Target, the DUF2799 domain-containing protein from Gammaproteobacteria: MKQWFTVLFMSFLAGCAQGHLDIMDADGKVVGDCSANFDWHWHGAQDSVNYILNLCAQEHIAKGYAVSDESILANDYTLPLASKGETWNKISGQEHFTRGLISEQQYGYILAAIEYDYLSKLKHAARQLAENNINKKQYDHLLMQAKLEFNGR

Starting minibinder: MTVEELEQLADDLIEEIKRRGGRFFSNFGRDKEDDSEEGQRKRAKDLLAELQAFAVRFEDQGQDEMAELVEEVIEKVKEALQ

Structure prediction before any mutation:
């Protein structure tokens, strides 16, 4: 009875997974943030949030900043290897999870990693176009390629 | 608009995206101690690239309303960069 109500209540309140860290300088002044947001139907969505927060936090710690919550840094975020030397994509991640070959946590990490890679490629392509290093046709090609790599098709 | 005003506008946009359950990432610390013109211009260019990536992702997801909100901020950043 209580366990059933608790599970239902938490599922209803967790419509999407969200996370946030403050980034602070040496004086403790907030100079930025890390954040992530994943939708409610996402298996491993909190694990996905933690993966992104860890990536962002480690990047800023390497630059000499501090983060408001270091507890997420204690987890092992190593991705399992994909099959046949392939990189992970949305299709292969879902197939491995559905077949029980990876845990829900590993699935969450994989999905966050491919999303981060996709956004990073889009951001790079946008910067290259803005700097006139590529033209519109090359930009559109990079976007199409990034989308294919993310989806697996 | 100043780079600080653009960054605040982007923060307000990000909070609105969060309220609507949109998928996004932010992984930057803003070095506000670098107030040089070069530093401010770099911050605006980085912001522009990030917003353009969000707009593409929202379009991929069929979330045209959110993509339009992002495009409004993109235009303001472009105007500030000339």
């Amino acid at each position: 009875m209580k366990q059933w109500f608790t599970v239902l209540f938490m599922s209803f309140l967790a419509g999407c997974a969200q996370g946030h860290l403050d980034i602070m300088d040496a004086d403790g002044k907030v100079v930025g943030d890390c954040s992530a947001n994943f939708d409610w139907h996402w298996h491993g969505a909190q694990d996905s949030v933690n993966y992104i927060l860890n990536l962002c936090a480690q990047e800023h710690i390497a630059k000499g900043y501090a983060v408001s919550d270091e507890s997420i840094l204690a987890n092992d975020y190593t991705l399992p290897l994909a099959s046949k030397g392939e990189t992970w994509n949305k299709i292969s991640g879902q197939e491995h999870f559905t077949r029980g070959l990876i845990s829900e946590q590993q699935y969450g990490y994989i999905l966050a990693a491919i999303e981060y890679d996709y956004l990073s490629k889009l951001k790079h392509a946008a910067r290259q176009l803005a700097e006139n290093n590529i033209n519109k046709k090359q930009y559109d090609h990079l976007l199409m390629q990034a989308k294919l790599e993310f989806n697996g098709r | 608009m100043t780079v600080e005003e653009l960054e605040q506008l982007a923060d307000d946009l990000i909070e609105e995206i969060k309220r609507r359950g949109g998928r996004f990432f932010s992984n930057f610390g803003r070095d506000k101690e670098d107030d040089s013109e070069e530093g401010q211009r770099k911050r605006a260019k980085d912001l522009l690239a990030e917003l353009q990536a969000f707009a593409v992702r929202f379009e991929d997801q069929g979330q045209d309303e959110m993509a339009e909100l992002v495009e409004e901020v993109i235009e303001k950043v472009k105007e500030a960069l000339q």

All structures and binding outcomes here are computed predictions, and none has been measured in an experiment.

## Step 1: position 26

Problem: Does predicted binding rise after changing the binder's Ser26 to Asp?

Solution: No, it falls. Ser26, in the binder's strand, makes a backbone hydrogen bond with target Ser35. Asp loses that bond and puts a negative charge near target Asp33, which probably repels it. Binder Phe24 also loses its hold on target Asn37. The starting design remains the current lead.

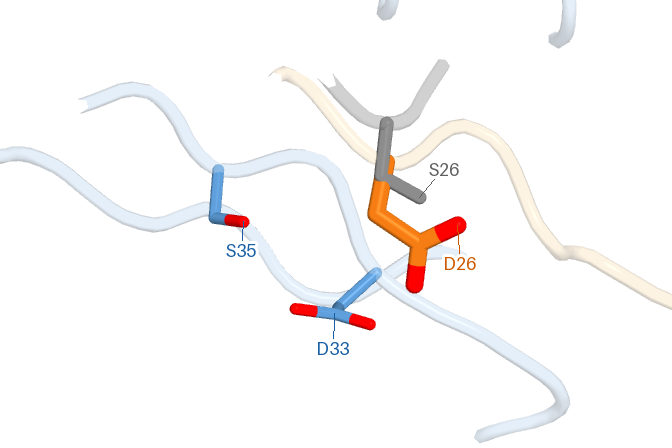
Ser26 to Asp near target Asp33 and Ser35, with the old side chain gray, the new one orange and target residues blue. Here and below, any dashes link polar atoms that lie close in one sampled model; the description keeps to bonds found in a majority of the models.

## Step 2: positions 30 and 57

Problem: Do Arg30 to Phe and Arg57 to Ile make this a better binder?

Solution: No, it is predicted to be a worse one. In the strand, Arg30 only grazes the target, whereas Phe rests against target Ile23, Gly32 and His60. In the second helix, Ile57 keeps contact with target Tyr118 and Leu122 and adds Leu119, but gives up arginine's salt bridge to Glu115. The added packing may not repay that loss, though either substitution could be responsible.

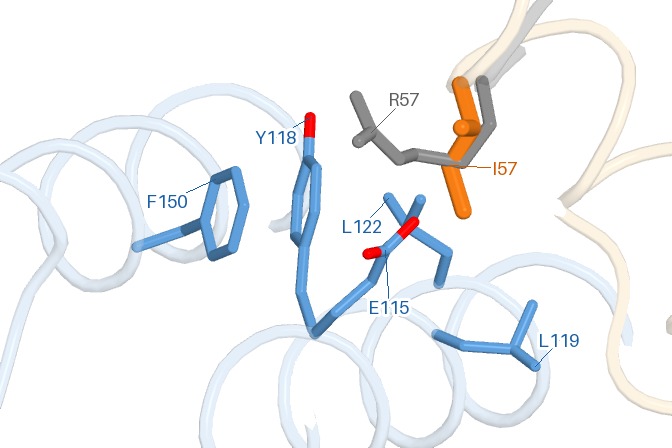
Arg57 to Ile among target Glu115, Tyr118, Leu119, Leu122 and Phe150.

## Step 3: positions 27 and 29

Problem: Can you tell me whether Asn27 to Val with Gly29 to Phe improves or worsens binding?

Solution: It improves predicted binding. Strand residue Asn27 touched target Cys56, and Val instead reaches target Ile52, Tyr116 and Leu119. Gly29 offered a backbone hydrogen bond to target His60, while Phe lies against target Cys34, Ile52, Cys56 and Tyr116. The binder shifts, its Lys18 gaining hydrogen bonds to target Gln18 and Asn37 and its Arg23 losing a salt bridge to target Glu115.

Covering this largely nonpolar patch plausibly helps, but neither substitution can be credited alone. Both are carried forward in the current lead.

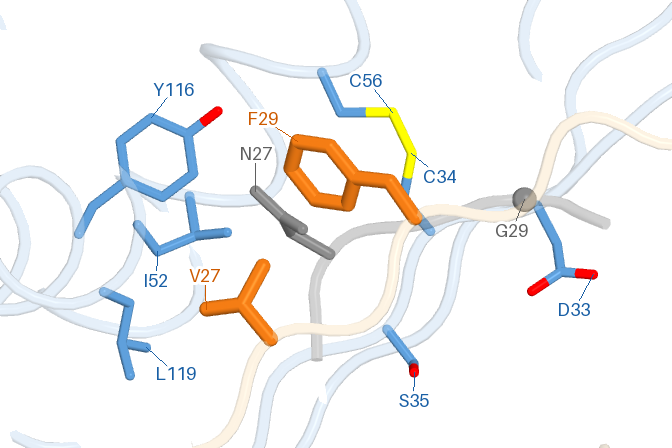
Asn27 to Val and Gly29 to Phe near target Cys34, Ile52, Cys56, Tyr116 and Leu119, with the old binder laid onto the new pose.

## Step 4: position 24

Problem: Does binding rise after Phe24 to His?

Solution: No, predicted binding stays flat. This loop residue loses its packing against target Asn37 and Asp39 but keeps its backbone hydrogen bond with Asp39, suggesting that the phenyl ring adds little. The current lead keeps Phe.

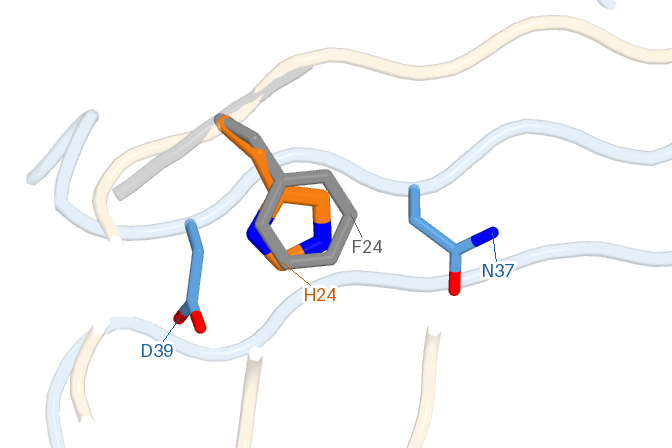
Phe24 to His beside target Asn37 and Asp39.

## Step 5: position 28

Problem: Does Phe28 to Met make this a better binder?

Solution: No, it is no different in the prediction. Both residues bond to target Ser35 through the strand's backbone, which needs no aromatic ring. Binder Arg30 loses its packing against target Asp33 at no evident cost. Phe28 stays.

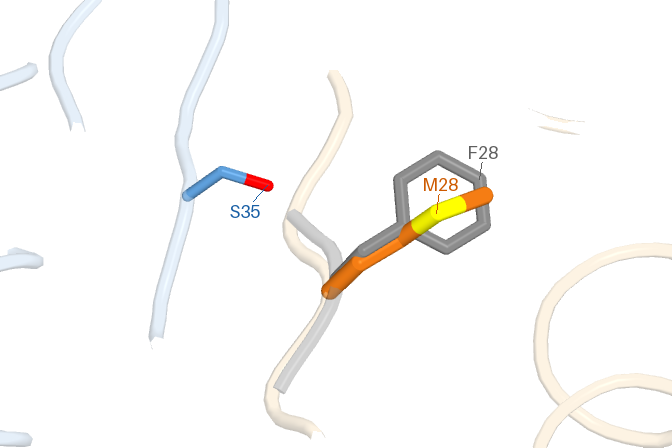
Phe28 to Met beside target Ser35.

## Step 6: positions 23 and 29

Problem: Does Arg23 to Lys with Phe29 to Asp improve or worsen binding?

Solution: Neither; the prediction looks neutral. In the loop, Lys23 leans on target Trp40 as Arg did. Asp29 keeps contact with target Cys34, loses Ile52, Cys56 and Tyr116, and hydrogen-bonds to His60 while sitting near the like-charged Glu59. The new bond may offset the lost packing, so a ring at position 29 does not appear essential. Neither substitution is kept.

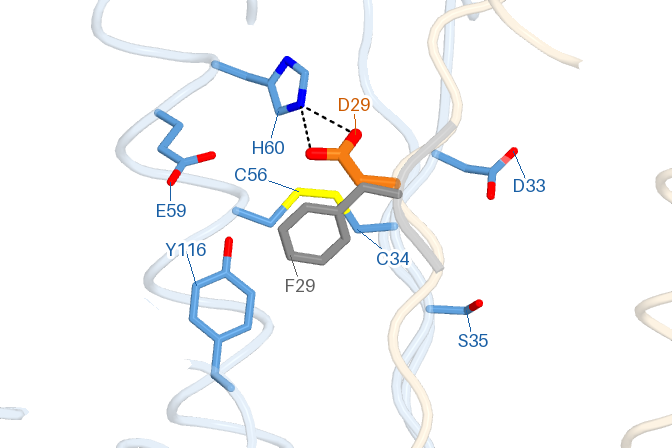
Phe29 to Asp among target Cys34, Cys56, Glu59, His60 and Tyr116.

## Step 7: position 49

Problem: Does binding rise after Ala49 to Gln?

Solution: No, computed binding stays level. From the second helix, both side chains touch target Lys123 and Arg127, so the longer one finds no new partner. Binder Asp46 loses its salt bridge to target Arg127, apparently a tolerable loss. Ala49 stays.

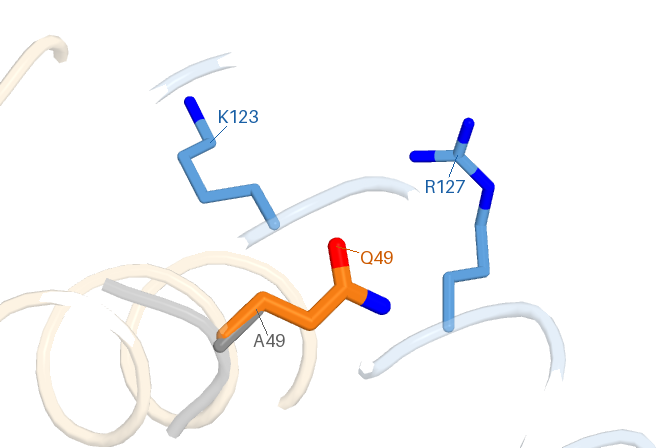
Ala49 to Gln beside target Lys123 and Arg127.

## Step 8: positions 18 and 32

Problem: Do Lys18 to Met and Lys32 to Tyr make a better binder?

Solution: No, it is expected to bind about the same. In the first helix, Met18 trades hydrogen bonds with target Gln18 and Asn37 for contact with Cys16. In the loop after the strand, Tyr32 keeps the backbone bond to target Val31, lies along Val30 through Asp33, and replaces the Asp33 salt bridge with hydrogen bonds to Gly32 and Asp33. Gains and losses may cancel, and the current lead is unchanged.

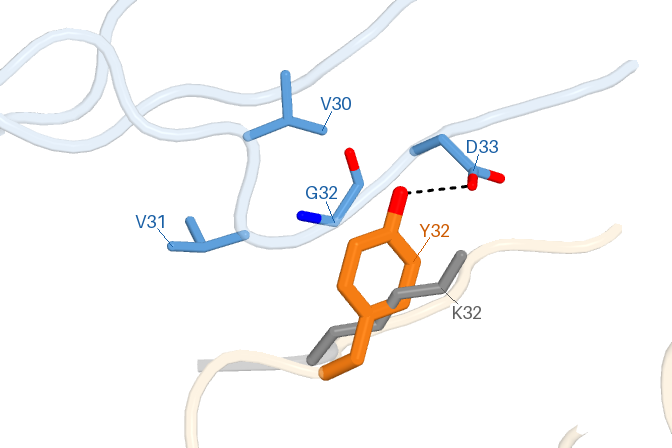
Lys32 to Tyr along target Val30, Val31, Gly32 and Asp33.

## Step 9: position 14

Problem: Can you tell me whether Ile14 to Gly improves or worsens binding?

Solution: It worsens predicted binding. Ile14 only brushes target Asn37, and Gly makes no lasting contact. Yet the binder moves: its Lys18 loses the bonds to target Gln18 and Asn37, and its Arg23 leaves target Trp40. The effect is probably indirect, since glycine removes bulk and tends to loosen a helix, here the one carrying Lys18. Ile14 stays.

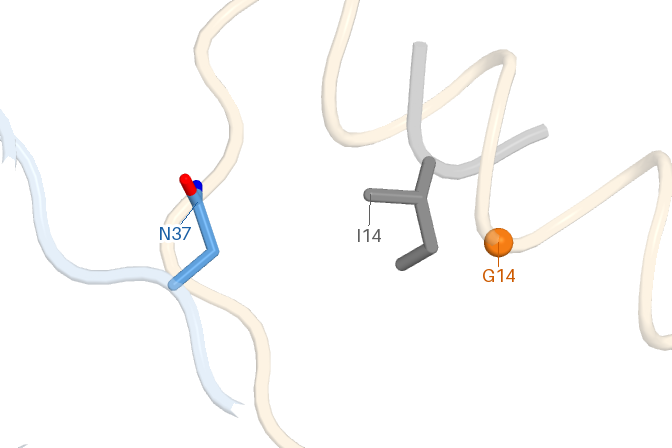
Ile14 to Gly near target Asn37.

## Step 10: positions 18 and 46

Problem: Does binding rise after Lys18 to Arg and Asp46 to Tyr?

Solution: No, modelled binding falls. Arg18 touches target Gln18 without lysine's hydrogen bonds. In the second helix, Tyr46 rests on target Arg127 but cannot replace aspartate's salt bridge. The binder also repositions, breaking the backbone bond between its Phe24 and target Asp39. Removing an acid from beside a basic surface may contribute, though this step does not separate the substitutions. Both are dropped.

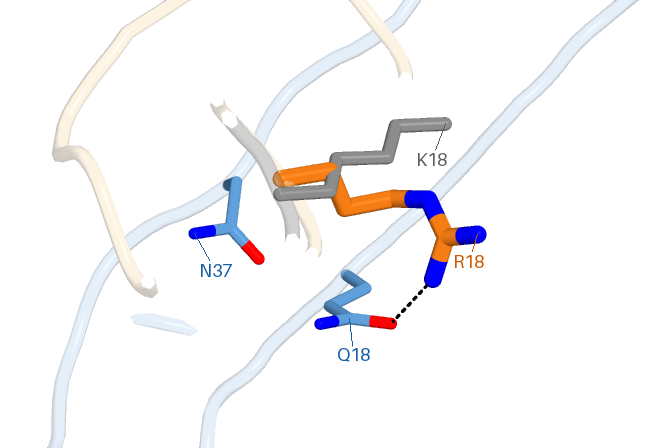
Lys18 to Arg near target Gln18 and Asn37, with the old binder laid onto the new pose.

## Step 11: positions 28 and 49

Problem: Do Phe28 to Leu and Ala49 to Pro make this a better binder?

Solution: No, a worse one by prediction. Leu28 lacks the backbone bond to target Ser35 and only skims Asp33. Pro49 touches target Ala126 and Arg127, where Ala touched Lys123 and Arg127. Proline can distort a helix, which might explain the accompanying shift of the binder, but the strand substitution could matter too. Neither is kept.

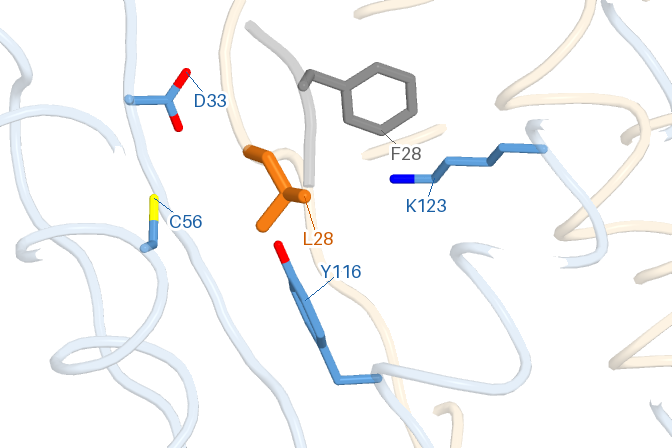
Phe28 to Leu with target Asp33, Cys56, Tyr116 and Lys123, the old binder laid onto the new pose.

## Step 12: position 50

Problem: Does Glu50 to Asp improve or worsen binding to the target?

Solution: It improves computed binding. Glu50, in the second helix, simply lies against target Lys123. Asp keeps that contact and forms a salt bridge with it, and binder Asp46 now pairs with the same lysine, although binder Ala49 loses touch with target Arg127. The charge is unchanged, so the shorter side chain probably places it better. Asp50 joins the current lead.

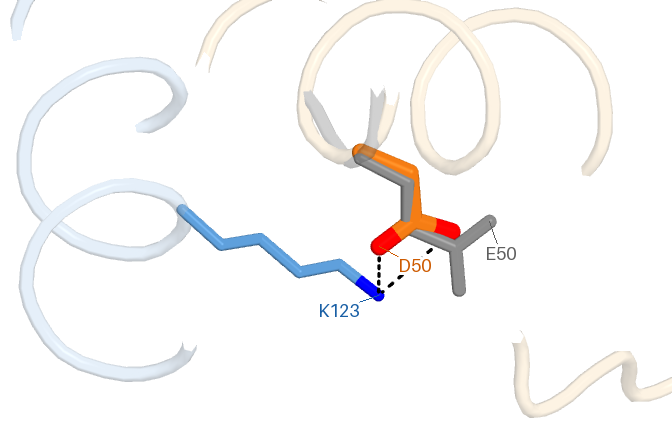
Glu50 to Asp beside target Lys123.

## Step 13: positions 18 and 32

Problem: Does binding rise after Lys18 to Arg and Lys32 to Arg?

Solution: No, it is predicted to stay flat. Arg18 preserves the hydrogen bonds to target Gln18 and Asn37 and adds a salt bridge to Asp39. Arg32 repeats lysine's contacts with target Val31, Gly32 and Asp33. The contacts do not explain why the extra bridge brings no gain. Both lysines stay.

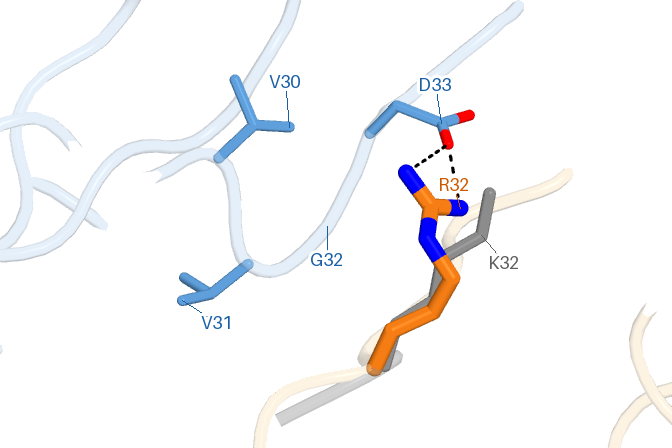
Lys32 to Arg along target Val30, Val31, Gly32 and Asp33.

## Step 14: positions 49 and 52

Problem: Do Ala49 to Asn and Gln52 to Pro make a better binder?

Solution: No, the prediction is for a far worse one. Position 49 moves from target Lys123 to Arg127, while Pro52 touches target Ala126 as Gln did. Farther away, binder Lys18 loses its bonds to target Gln18 and Asn37, and binder Arg23 leaves target Trp40. Proline lacks the backbone hydrogen that a helix uses, and asparagine favors helices less than alanine, so a disturbed second helix is a plausible cause. Both are discarded.

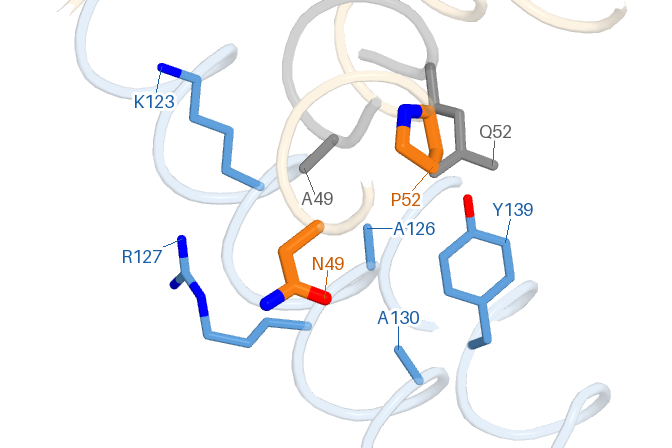
Ala49 to Asn and Gln52 to Pro near target Lys123, Ala126, Arg127, Ala130 and Tyr139.

## Step 15: position 30

Problem: Can you tell me whether Arg30 to Met improves or worsens binding?

Solution: It greatly worsens predicted binding. Arg30 lies against target Asp33 and shares a backbone hydrogen bond with it, whereas Met makes only glancing contact there. The backbone bond between binder Phe24 and target Asp39 also disappears. A positive side chain near this acidic residue may help align the strand, even without a modelled salt bridge. Arg30 stays.

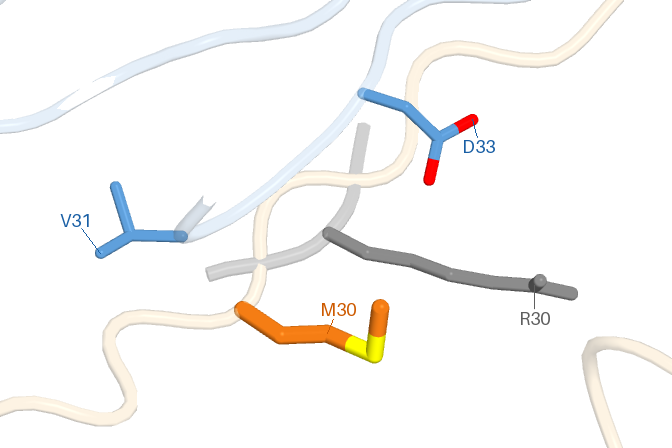
Arg30 to Met near target Val31 and Asp33.

## Step 16: position 18

Problem: Does binding rise after Lys18 to Arg alone?

Solution: No, predicted binding holds steady. Arg keeps the bonds to target Gln18 and Asn37 and adds packing and a salt bridge with Asp39, perhaps offset by the cost of drawing charges out of water. This casts suspicion on Tyr46 in step 10, although the current lead differed then. Lys18 stays.

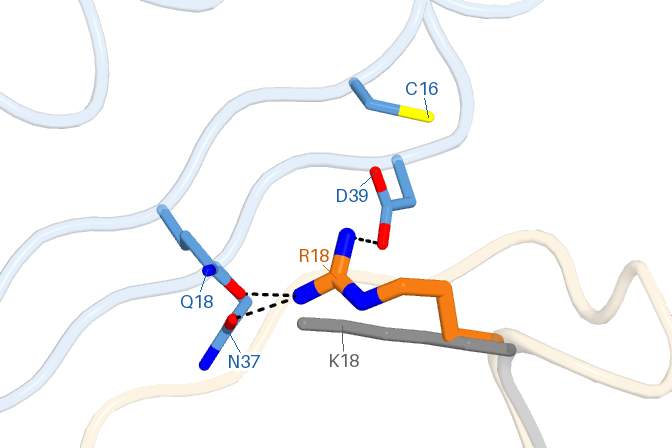
Lys18 to Arg among target Cys16, Gln18, Asn37 and Asp39.

## What does this target want from a binder?

The best design overall carries Asn27 to Val, Gly29 to Phe and Glu50 to Asp. It is predicted to bind better than the start, with a confidently modelled interface.

Final sequence: MTVEELEQLADDLIEEIKRRGGRFFSVFFRDKEDDSEEGQRKRAKDLLADLQAFAVRFEDQGQDEMAELVEEVIEKVKEALQ

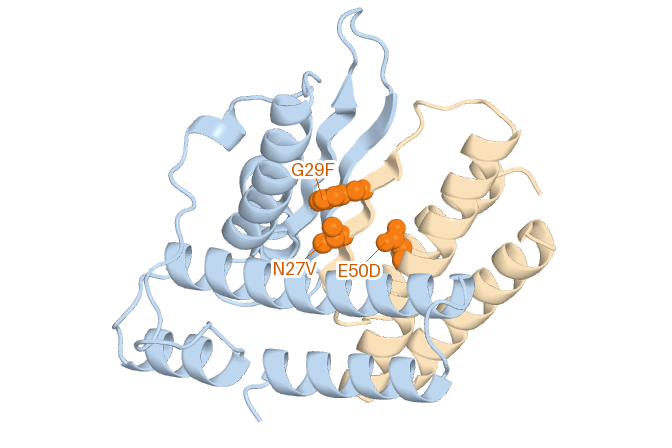
The whole final complex, with the target pale blue, the binder pale orange and the side chains that differ from the start as orange spheres.

The predictions favor a binder whose strand and flanking loops pair with the target's backbone from Val31 to Asp39, through binder positions 24, 26, 28, 30, 32 and 33. Arg is worth keeping at 30, while His at 24 and Met at 28 are tolerated. Binder Val27 and Phe29 together suit the nonpolar patch around target Ile52 and Tyr116, though Asp29 is tolerated alongside Lys23. Either Lys or Arg at binder position 18 can bond to target Gln18 and Asn37.

On the second helix, the predictions favor short acidic side chains at 46 and 50, facing target Lys123 and Arg127. Binder Ala53 and Val56 supply nonpolar contact with target Leu122, while binder Arg57 and Asp60 pair with target Glu115 and Lys147, respectively.

They disfavor Asp at binder position 26, Gly at 14 and especially Met at 30. Proline in the second helix and removal of the charge at 46 or 57 also look risky, though each appears only alongside another substitution.